# Redesigning an antibody against flavin reductase

Target, a flavin reductase from Xanthobacteraceae: MKRQSAAKIDTPFDPLALRRVLGRFATGVAVVTAEGGEAGMVGMTMSSFNSVSLDPPLVLFSVARSALSLPVLRGAQGYGISILGHHQEHVSNRFARPLEDKWSGVEVRRGESQVPLIEGALAHLECAPYACHEGGDHEVFIARVLRFSAADGGDPLIFFGGRYRALASGEAGHGQPSHASQGQRP

Starting antibody Fv, with heavy and light chains each numbered sequentially: VH: QVQLVQSGAEVKKPGSSVKVSCKASGGIFSASNNNWVRQAPGQGLEWMGGIDPMLGAPNYAQKFQGRVTITADKSTSTAYMELSSLRSEDTAVYYCARDLGENDPRFFGFEVWGQGTTVTVSS VL: QSVLTQPPSASGTPGQRVTISCSGSSSKIGDYAINWYQQLPGTAPKLLIYDDKERDSGVPDRFSGSKSGTSASLAISGLQSEDEADYYCAAGVTDALIEVFGGGIKLTVL

Predicted starting complex, target first:
């Protein structure tokens, strides 16, 4: 049966228009890290982080096939995941580029599995490889969560419409009302 | 370390076409989009379009839609821009440029530029 | 016409601080990442500032970017004669990977 390829699959479309539509889905921002042995530490910013399962405990993220860090992530024995706070925009920018020195000036600790974890993040996960799947121009990594922690408070770094955003200012959970005349509003 | 080297200057007649090449070296060719920016004499910079070398999918500024064709050849690490139906106002320096983003669809501006290719359209 | 508007020229003397502006004409400039480029005579443009305020590698800290409301600014402190160049702001539509340039401003160092 040869007619089965869909015409829209074979028809070029504007990938930048699609990217604009996808940007309507607001996300947090994470940095995925690994120990690369002789290559040293690697780290990569992504907004593709998501939960998959609680039993077993699984998360996912995707990595562009063109990314310089991909070979190290494929061979890694474990991953660190640092979910960034709203003050960490500069960290997100640093790890989103293929800079020769991403790590200078970044405070890092090592998890029990020796993966790098970025200090000041809202949450940290240490993960083991679980599966890796082809995803077009990306590879989809599924990782098994071994350990996790979260900061006591703080607001997330948000990515929406191709830009960093913050949660609106306003008191949640402590009884402090939002002030109409003041407060930082995104 | 990423470098872009463009083809040499061209002199063209109105109504003809020009095809400018941009060869990348250093880094990974498919790691970022290849873009084209022109500058007419004494004028500002004007984005014309770009291409994702992995997808082979170009994006064009509306002003050039229908006249510009942007392609990429991964095997030679070379991008091309062809402008057809040339007019005297197409006389300009044509630059190729690349951003250096890695994974997410973030844009960090054009960090790497070619040396420019002068195209002169005259009768 | 350009989405971004820049004055055609500016001037300053060595050692001064100058501020070069860029304003949006038809859309909220706050929805775009603003990049700044320097173009010395006869050369290709050079990226100075990306994402409103981040300096590109090797750019001296006397160059700084900011964005507020409907405008963006490039400030150059300790002005030097080699800063004489054309300066372009550009709106990076990051979810579309499009760069829209302003008209440029010629900075003269007197």
């Amino acid at each position: 049966m040869k007619r089965q390829s869909a015409a829209k699959i074979d028809t070029p479309f504007d990938p930048l228009a699609l990217r604009r539509v996808l940007g309507r889905f607001a996300t947090g921002v994470a940095v995925v890290t690994a120990e690369g042995g002789e290559a040293g530490m690697v780290g990569m910013t992504m907004s593709s982080f998501n939960s998959v399962s609680l039993d077993p405990p699984l998360v996912l993220f995707s990595v562009a096939r063109s990314a310089l860090s991909l070979p190290v992530l494929r061979g890694a024995q474990g991953y660190g995941i640092s979910i960034l706070g709203h003050h960490q925009e500069h960290v997100s920018n640093r790890f989103a580029r293929p800079l020769e020195d991403k790590w200078s000036g970044v405070e890092v600790r090592r998890g029990e599995s020796q993966v790098p974890l970025i200090e000041g993040a809202l949450a940290h996960l240490e993960c083991a490889p679980y599966a890796c799947h082809e995803g077009g121009d990306h590879e989809v990594f599924i990782a098994r969560v071994l350990r996790f922690s979260a900061a006591d408070g703080g607001d997330p770094l948000i990515f929406f419409g191709g830009r960093y955003r913050a949660l609106a200012s306003g008191e949640a959970g402590h009884g402090q009302p939002s002030h109409a005349s003041q407060g930082q509003r995104p | 370390q990423v470098q872009l080297v463009q083809s040499g200057a061209e002199v063209k007649k109105p109504g003809s076409s020009v095809k400018v090449s941009c060869k990348a070296s250093g880094g990974i060719f498919s790691a970022s989009n290849n873009n084209w920016v022109r500058q007419a004499p004494g004028q500002g910079l004007e984005w014309m379009g770009g291409i994702d070398p992995m997808l082979g999918a170009p994006n064009y500024a509306q002003k050039f839609q229908g006249r510009v064709t942007i392609t990429a050849d991964k095997s030679t690490s070379t991008a091309y821009m062809e402008l057809s139906s040339l007019r005297s106002e197409d006389t300009a320096v044509y630059y190729c440029a690349r951003d250096l983003g890695e994974n997410d669809p973030r844009f960090f501006g054009f960090e790497v530029w070619g040396q420019g290719t002068t195209v002169t359209v005259s009768s | 016409q350009s989405v971004l508007t820049q004055p055609p020229s500016a001037s300053g003397t060595p050692g001064q601080r100058v501020t070069i502006s860029c304003s949006g004409s038809s859309s909220k400039i706050g929805d775009y990442a603003i990049n700044w480029y320097q173009q010395l005579p006869g050369t290709a443009p050079k990226l100075l500032i990306y994402d409103d305020k981040e300096r590109d590698s090797g750019v001296p800290d006397r160059f700084s970017g900011s964005k507020s409301g409907t405008s963006a600014s490039l400030a150059i402190s300790g002005l030097q004669s080699e800063d004489e160049a054309d300066y372009y702001c550009a709106a990076g539509v990051t979810d579309a990977l499009i760069e829209v340039f302003g008209g440029g401003i010629k900075l003269t160092v007197l």

Every structure and outcome here comes from a computational prediction, not from a laboratory measurement.

## 1. Heavy A31→G

Q: Is predicted binding better after heavy A31→G, or not?

A: Better, yes, and this design becomes the reference, the running best on which the next is built. Alanine and glycine both just graze target S66 from CDR-H1. Elsewhere, heavy D52 gains a salt bridge with target R19, and light Y50 settles against target N93, so the benefit may be indirect.

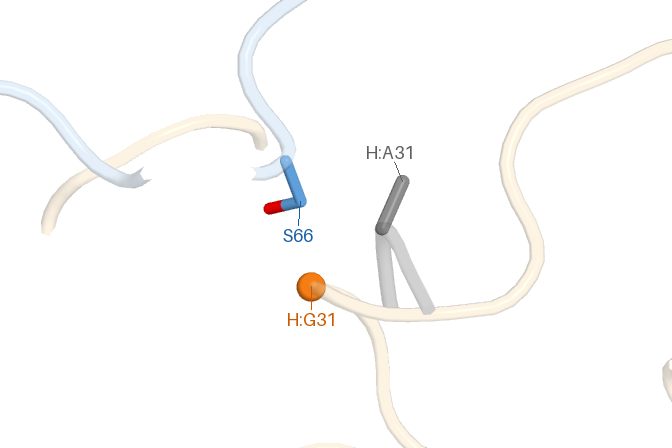
Heavy A31→G beside target S66, with the old side chain in gray, the new in orange and the target in blue. These views use one predicted model apiece and draw its polar contacts as dashes; only those that persist from model to model count as bonds in the text.

## 2. Light V93→N

Q: Is the light V93→N design worth pursuing for binding?

A: Yes, it is predicted to bind better and becomes the reference. The CDR-L3 valine has no lasting target contact, while asparagine brushes target G161 and G162. A polar amide may suit the accessible backbone of this glycine pair, though light Y32 loses its backbone hydrogen bond to target R163.

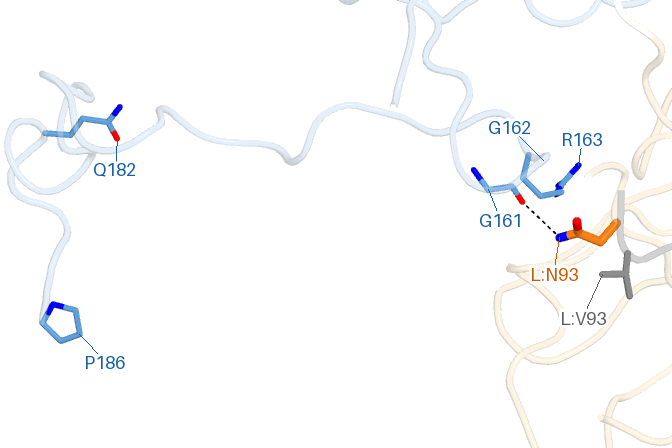
Light V93→N with target G161, G162 and R163.

## 3. Light A96→Y

Q: Does light A96→Y hurt or help predicted binding?

A: It helps, and the substitution is kept. Alanine in CDR-L3 scarcely reaches target R20, whereas tyrosine rests against it, plausibly because a broad ring can cover part of the long arginine side chain. Light Y32 also recovers its bond to target R163.

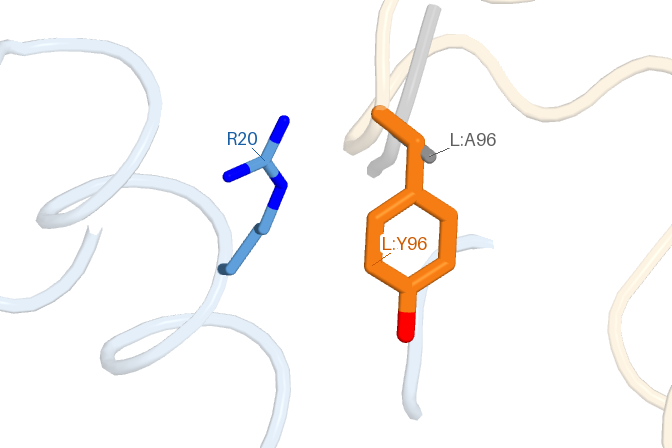
Light A96→Y with target R20.

## 4. Heavy N103→S, D104→G and R106→G

Q: In the model, do heavy N103→S, D104→G and R106→G tighten or loosen the complex?

A: Neither; the modelled complex is about as tight, so the reference stays. In CDR-H3, serine trades asparagine's hydrogen bonds to the backbone of target S62 and A64 for bonds to target T45 and A96. The glycines give up bonds to target S47 and Y164. Meanwhile, heavy P105 gains packing against target V29, T45 and F159, which may offset the losses.

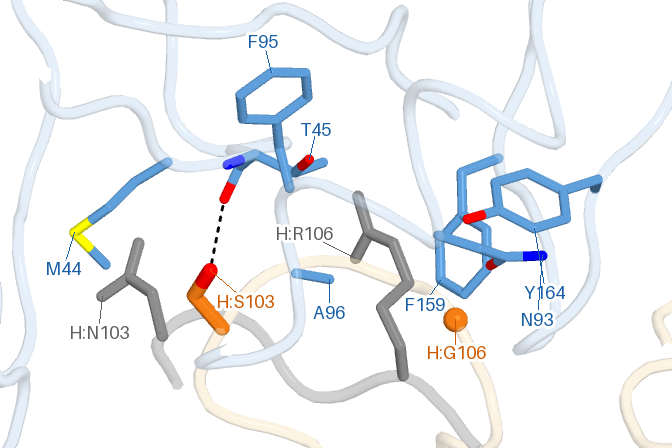
Heavy N103→S and R106→G with target T45, A96, F159 and Y164.

## 5. Light T94→N

Q: Is predicted binding better after light T94→N, or not?

A: No, it is far worse, and threonine stays. The slight contact at this CDR-L3 position shifts from target R19 to target G162. Two salt bridges disappear: heavy D52 with target R19, and light D31 with target R165. The local contacts don't explain so large a drop; perhaps the branched threonine helps shape the loop.

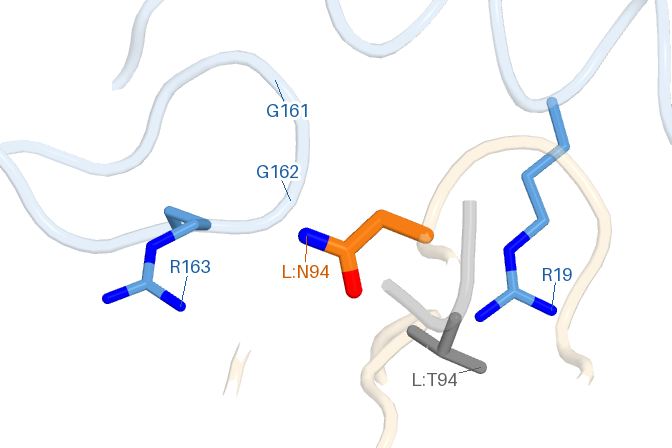
Light T94→N with target R19, G161, G162 and R163.

## 6. Heavy S30→P, light D31→N and light T94→D

Q: Is the design with heavy S30→P, light D31→N and light T94→D worth pursuing?

A: No, it is predicted to bind far worse and is dropped. The CDR-H1 proline gains packing and a backbone hydrogen bond with target S66. However, neutralizing light D31 in CDR-L1 removes its salt bridge with target R165, and light D94 finds no stable partner. Design 5 makes the loss of threonine a suspect, though the three effects aren't separated.

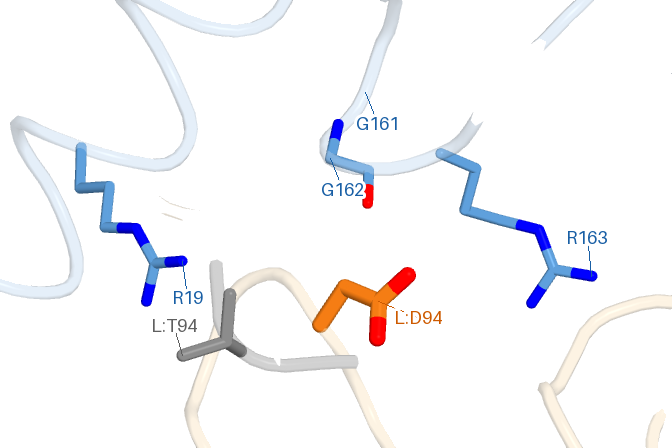
Light T94→D with target R19, G161, G162 and R163.

## 7. Heavy M54→F

Q: Does heavy M54→F hurt or help predicted binding?

A: Neither, so the reference stands. Both side chains lie against target D137 from CDR-H2, and the ring adds no new partner. The salt bridge between heavy D52 and target R19 disappears here too, suggesting that its loss alone doesn't account for the previous two drops.

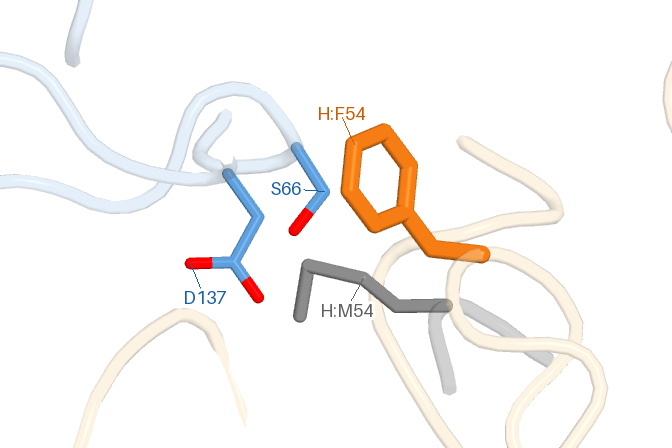
Heavy M54→F with target S66 and D137.

## 8. Heavy A57→W, heavy P105→I and light N93→Q

Q: Do heavy A57→W, heavy P105→I and light N93→Q tighten or loosen the modelled complex?

A: They loosen it, and none is kept. In CDR-H2, alanine touches target P15 and L16, while tryptophan spreads across target P12 to P15. In CDR-H3, proline only grazes target F159, while isoleucine presses against target T45, M46, S47, A96 and F159. But light Q93 loses asparagine's hydrogen bond to the target G161 backbone and its packing against target G162. That loss, or strain from the added bulk, may outweigh the new contacts.

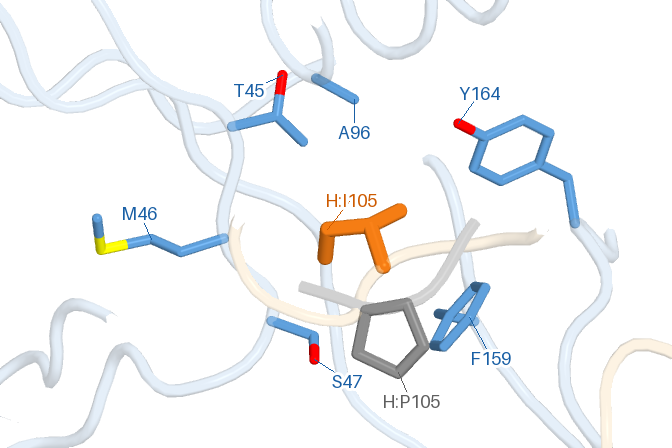
Heavy P105→I with target T45, M46, S47, A96 and F159.

## 9. Heavy I28→N, N103→S and P105→L

Q: Is predicted binding better after heavy I28→N, N103→S and P105→L, or not?

A: Better, yes, and all three enter the reference. Heavy N28 in CDR-H1 keeps isoleucine's contact with target L68, gives up target P98 and hydrogen-bonds to the target S66 backbone. Heavy S103 again switches to bonding with the target T45 backbone. Heavy L105 reaches beyond proline to sit against target T45, F159 and Y164, whose aromatic rings should suit a hydrophobic side chain. No single substitution can take the credit.

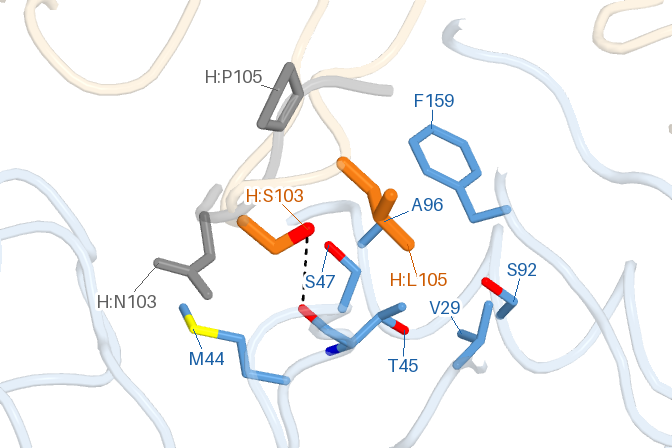
Heavy N103→S and P105→L with target M44, T45, A96 and F159.

## 10. Light Y32→D

Q: Is the light Y32→D design worth pursuing for binding?

A: No, its computed binding is worse, so tyrosine stays. In the reference, this CDR-L1 residue only skims target R163; aspartate bonds to it through its own backbone but forms no salt bridge. Elsewhere, light N93 loses its bond to target G161, and heavy A57 leaves target L16. These indirect losses may explain the drop.

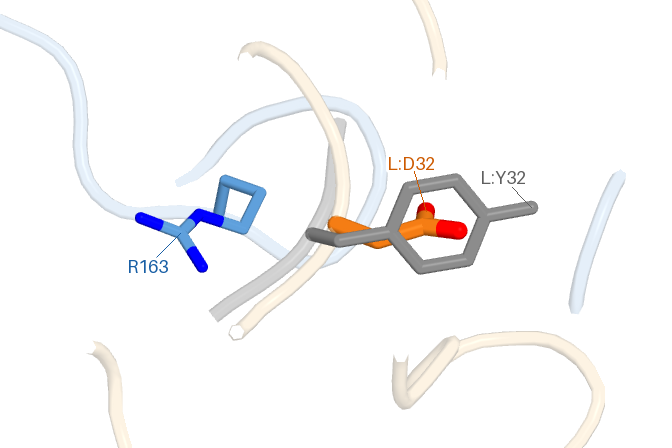
Light Y32→D with target R163.

## 11. Heavy D104→A and light L97→N

Q: Do heavy D104→A and light L97→N hurt or help predicted binding?

A: They hurt badly, and both are discarded. In CDR-H3, alanine loses aspartate's hydrogen bond to target H138, though its backbone bonds to target R19. In CDR-L3, asparagine gives up leucine's hydrophobic contact with target L16. Design 4 tolerates losing heavy D104, which hints that the leucine matters more, but the surrounding loop differs there.

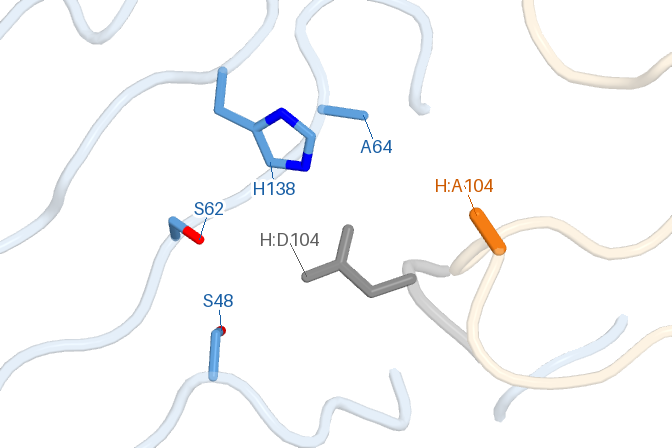
Heavy D104→A with target S48, S62, A64 and H138.

## 12. Heavy F107→N and light D95→L

Q: In the model, do heavy F107→N and light D95→L tighten or loosen the complex?

A: They tighten the modelled complex, and both join the reference. Light D95 in CDR-L3 contacts target R19 and G162; leucine stays against that arginine, adds a backbone hydrogen bond to it and reaches target F159. In CDR-H3, a phenylalanine with no lasting target contact becomes an asparagine that brushes target G162 and R163. Extra hydrophobic cover for target F159 is a plausible cause, though neither substitution is tested alone.

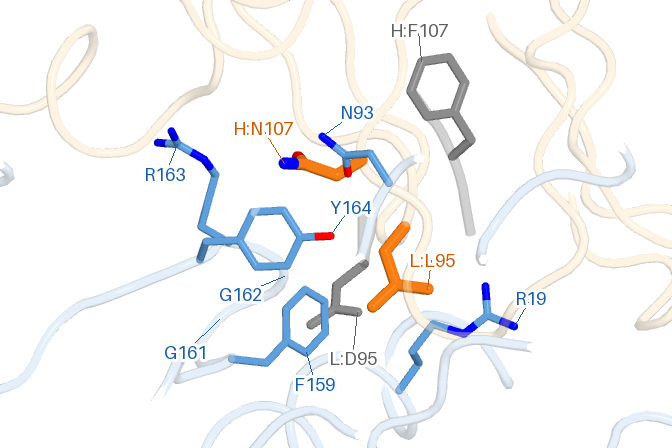
Light D95→L and heavy F107→N with target R19, F159, G162 and R163.

## 13. Heavy N28→M, heavy N59→Y and light Y96→W

Q: Is predicted binding better after heavy N28→M, heavy N59→Y and light Y96→W, or not?

A: No, it is worse, and the reference holds. Heavy M28 loses touch with target S66 and L68, while heavy Y59 in CDR-H2 firms up a faint contact with target L16. Light W96 holds target R20 but lacks tyrosine's contacts with target R19, G161 and G162, including a hydrogen bond to the last. Losing two bonds to the target's loop backbones may cost more than the new contacts return.

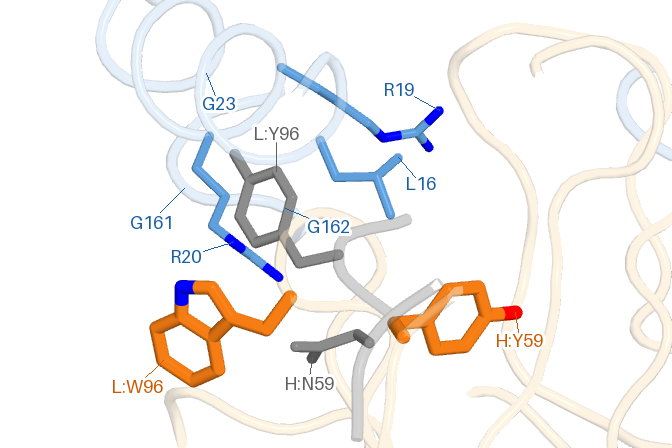
Light Y96→W and heavy N59→Y with target L16, R19, R20 and G162.

## 14. Heavy M54→F and G101→Y

Q: Is the design with heavy M54→F and G101→Y worth pursuing?

A: No, it is expected to bind worse and is set aside. Phenylalanine keeps target D137 and adds target S66. Tyrosine in CDR-H3, like glycine, merely grazes target A96, R97 and P98. The contacts offer little explanation, but heavy M54→F alone is neutral in design 7, so the loop may need glycine's flexibility.

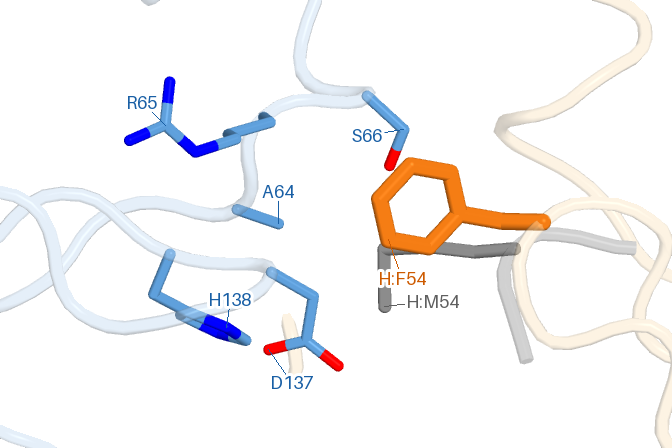
Heavy M54→F with target S66, D137 and H138.

## 15. Heavy E102→W, heavy L105→F and light L95→D

Q: Do heavy E102→W, heavy L105→F and light L95→D hurt or help predicted binding?

A: They hurt greatly, and none is kept. Heavy W102 in CDR-H3 lies against target L68 and S69 but loses glutamate's hydrogen bonds to them, bonding to the target R97 backbone instead. Heavy F105 keeps leucine's partners and adds target Y164. Light D95 loses target F159 and the backbone bond to target R19. The L68–S69 stretch of the target may prefer a hydrogen-bond acceptor, but the blame could be shared.

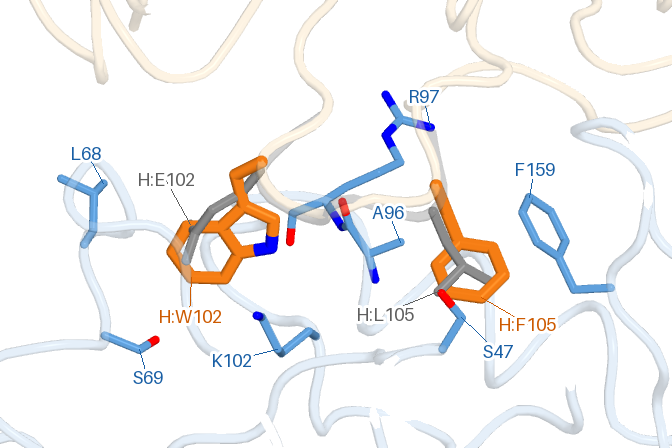
Heavy E102→W and L105→F with target L68, S69, R97 and F159.

## What this target wants

Design 12 is the best overall, with far better predicted binding than the start and a confidently modelled interface. It carries heavy I28→N, A31→G, N103→S, P105→L and F107→N, plus light V93→N, D95→L and A96→Y.

Its sequence: VH: QVQLVQSGAEVKKPGSSVKVSCKASGGNFSGSNNNWVRQAPGQGLEWMGGIDPMLGAPNYAQKFQGRVTITADKSTSTAYMELSSLRSEDTAVYYCARDLGESDLRNFGFEVWGQGTTVTVSS VL: QSVLTQPPSASGTPGQRVTISCSGSSSKIGDYAINWYQQLPGTAPKLLIYDDKERDSGVPDRFSGSKSGTSASLAISGLQSEDEADYYCAAGNTLYLIEVFGGGIKLTVL

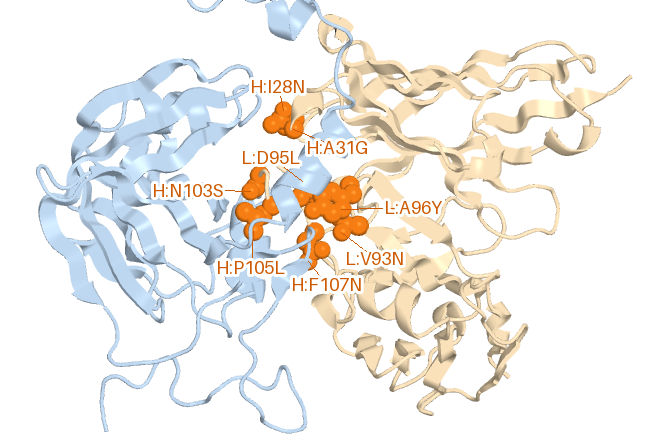
The final complex, with the target in pale blue, the binder in pale orange and side chains that differ from the start as orange spheres.

The predictions favor hydrophobic side chains at particular spots: leucines at heavy 105 and light 95 around target F159, and at light 97 against target L16. Tyrosine at light 96 combines packing against target R19 and R20 with a hydrogen bond to target G162.

Where the target offers backbone, they favor polar partners: heavy N28 for target S66, heavy E102 for target L68, heavy S103 for target T45, and light N93 for target G161. Acidic residues meet the target's arginines: heavy D52 at target R19, heavy E111 and light D56 at target R97, and light D51 and D52 at target R163. These salt bridges are not tested directly, and many of the other preferences rest on grouped substitutions.

The predictions also favor glycine at heavy 31 and 101 and threonine at light 94, although all three make little contact. They argue against aspartate at light 32, despite the nearby target arginine, and against designs that add bulk while giving up hydrogen bonds to the target's backbone.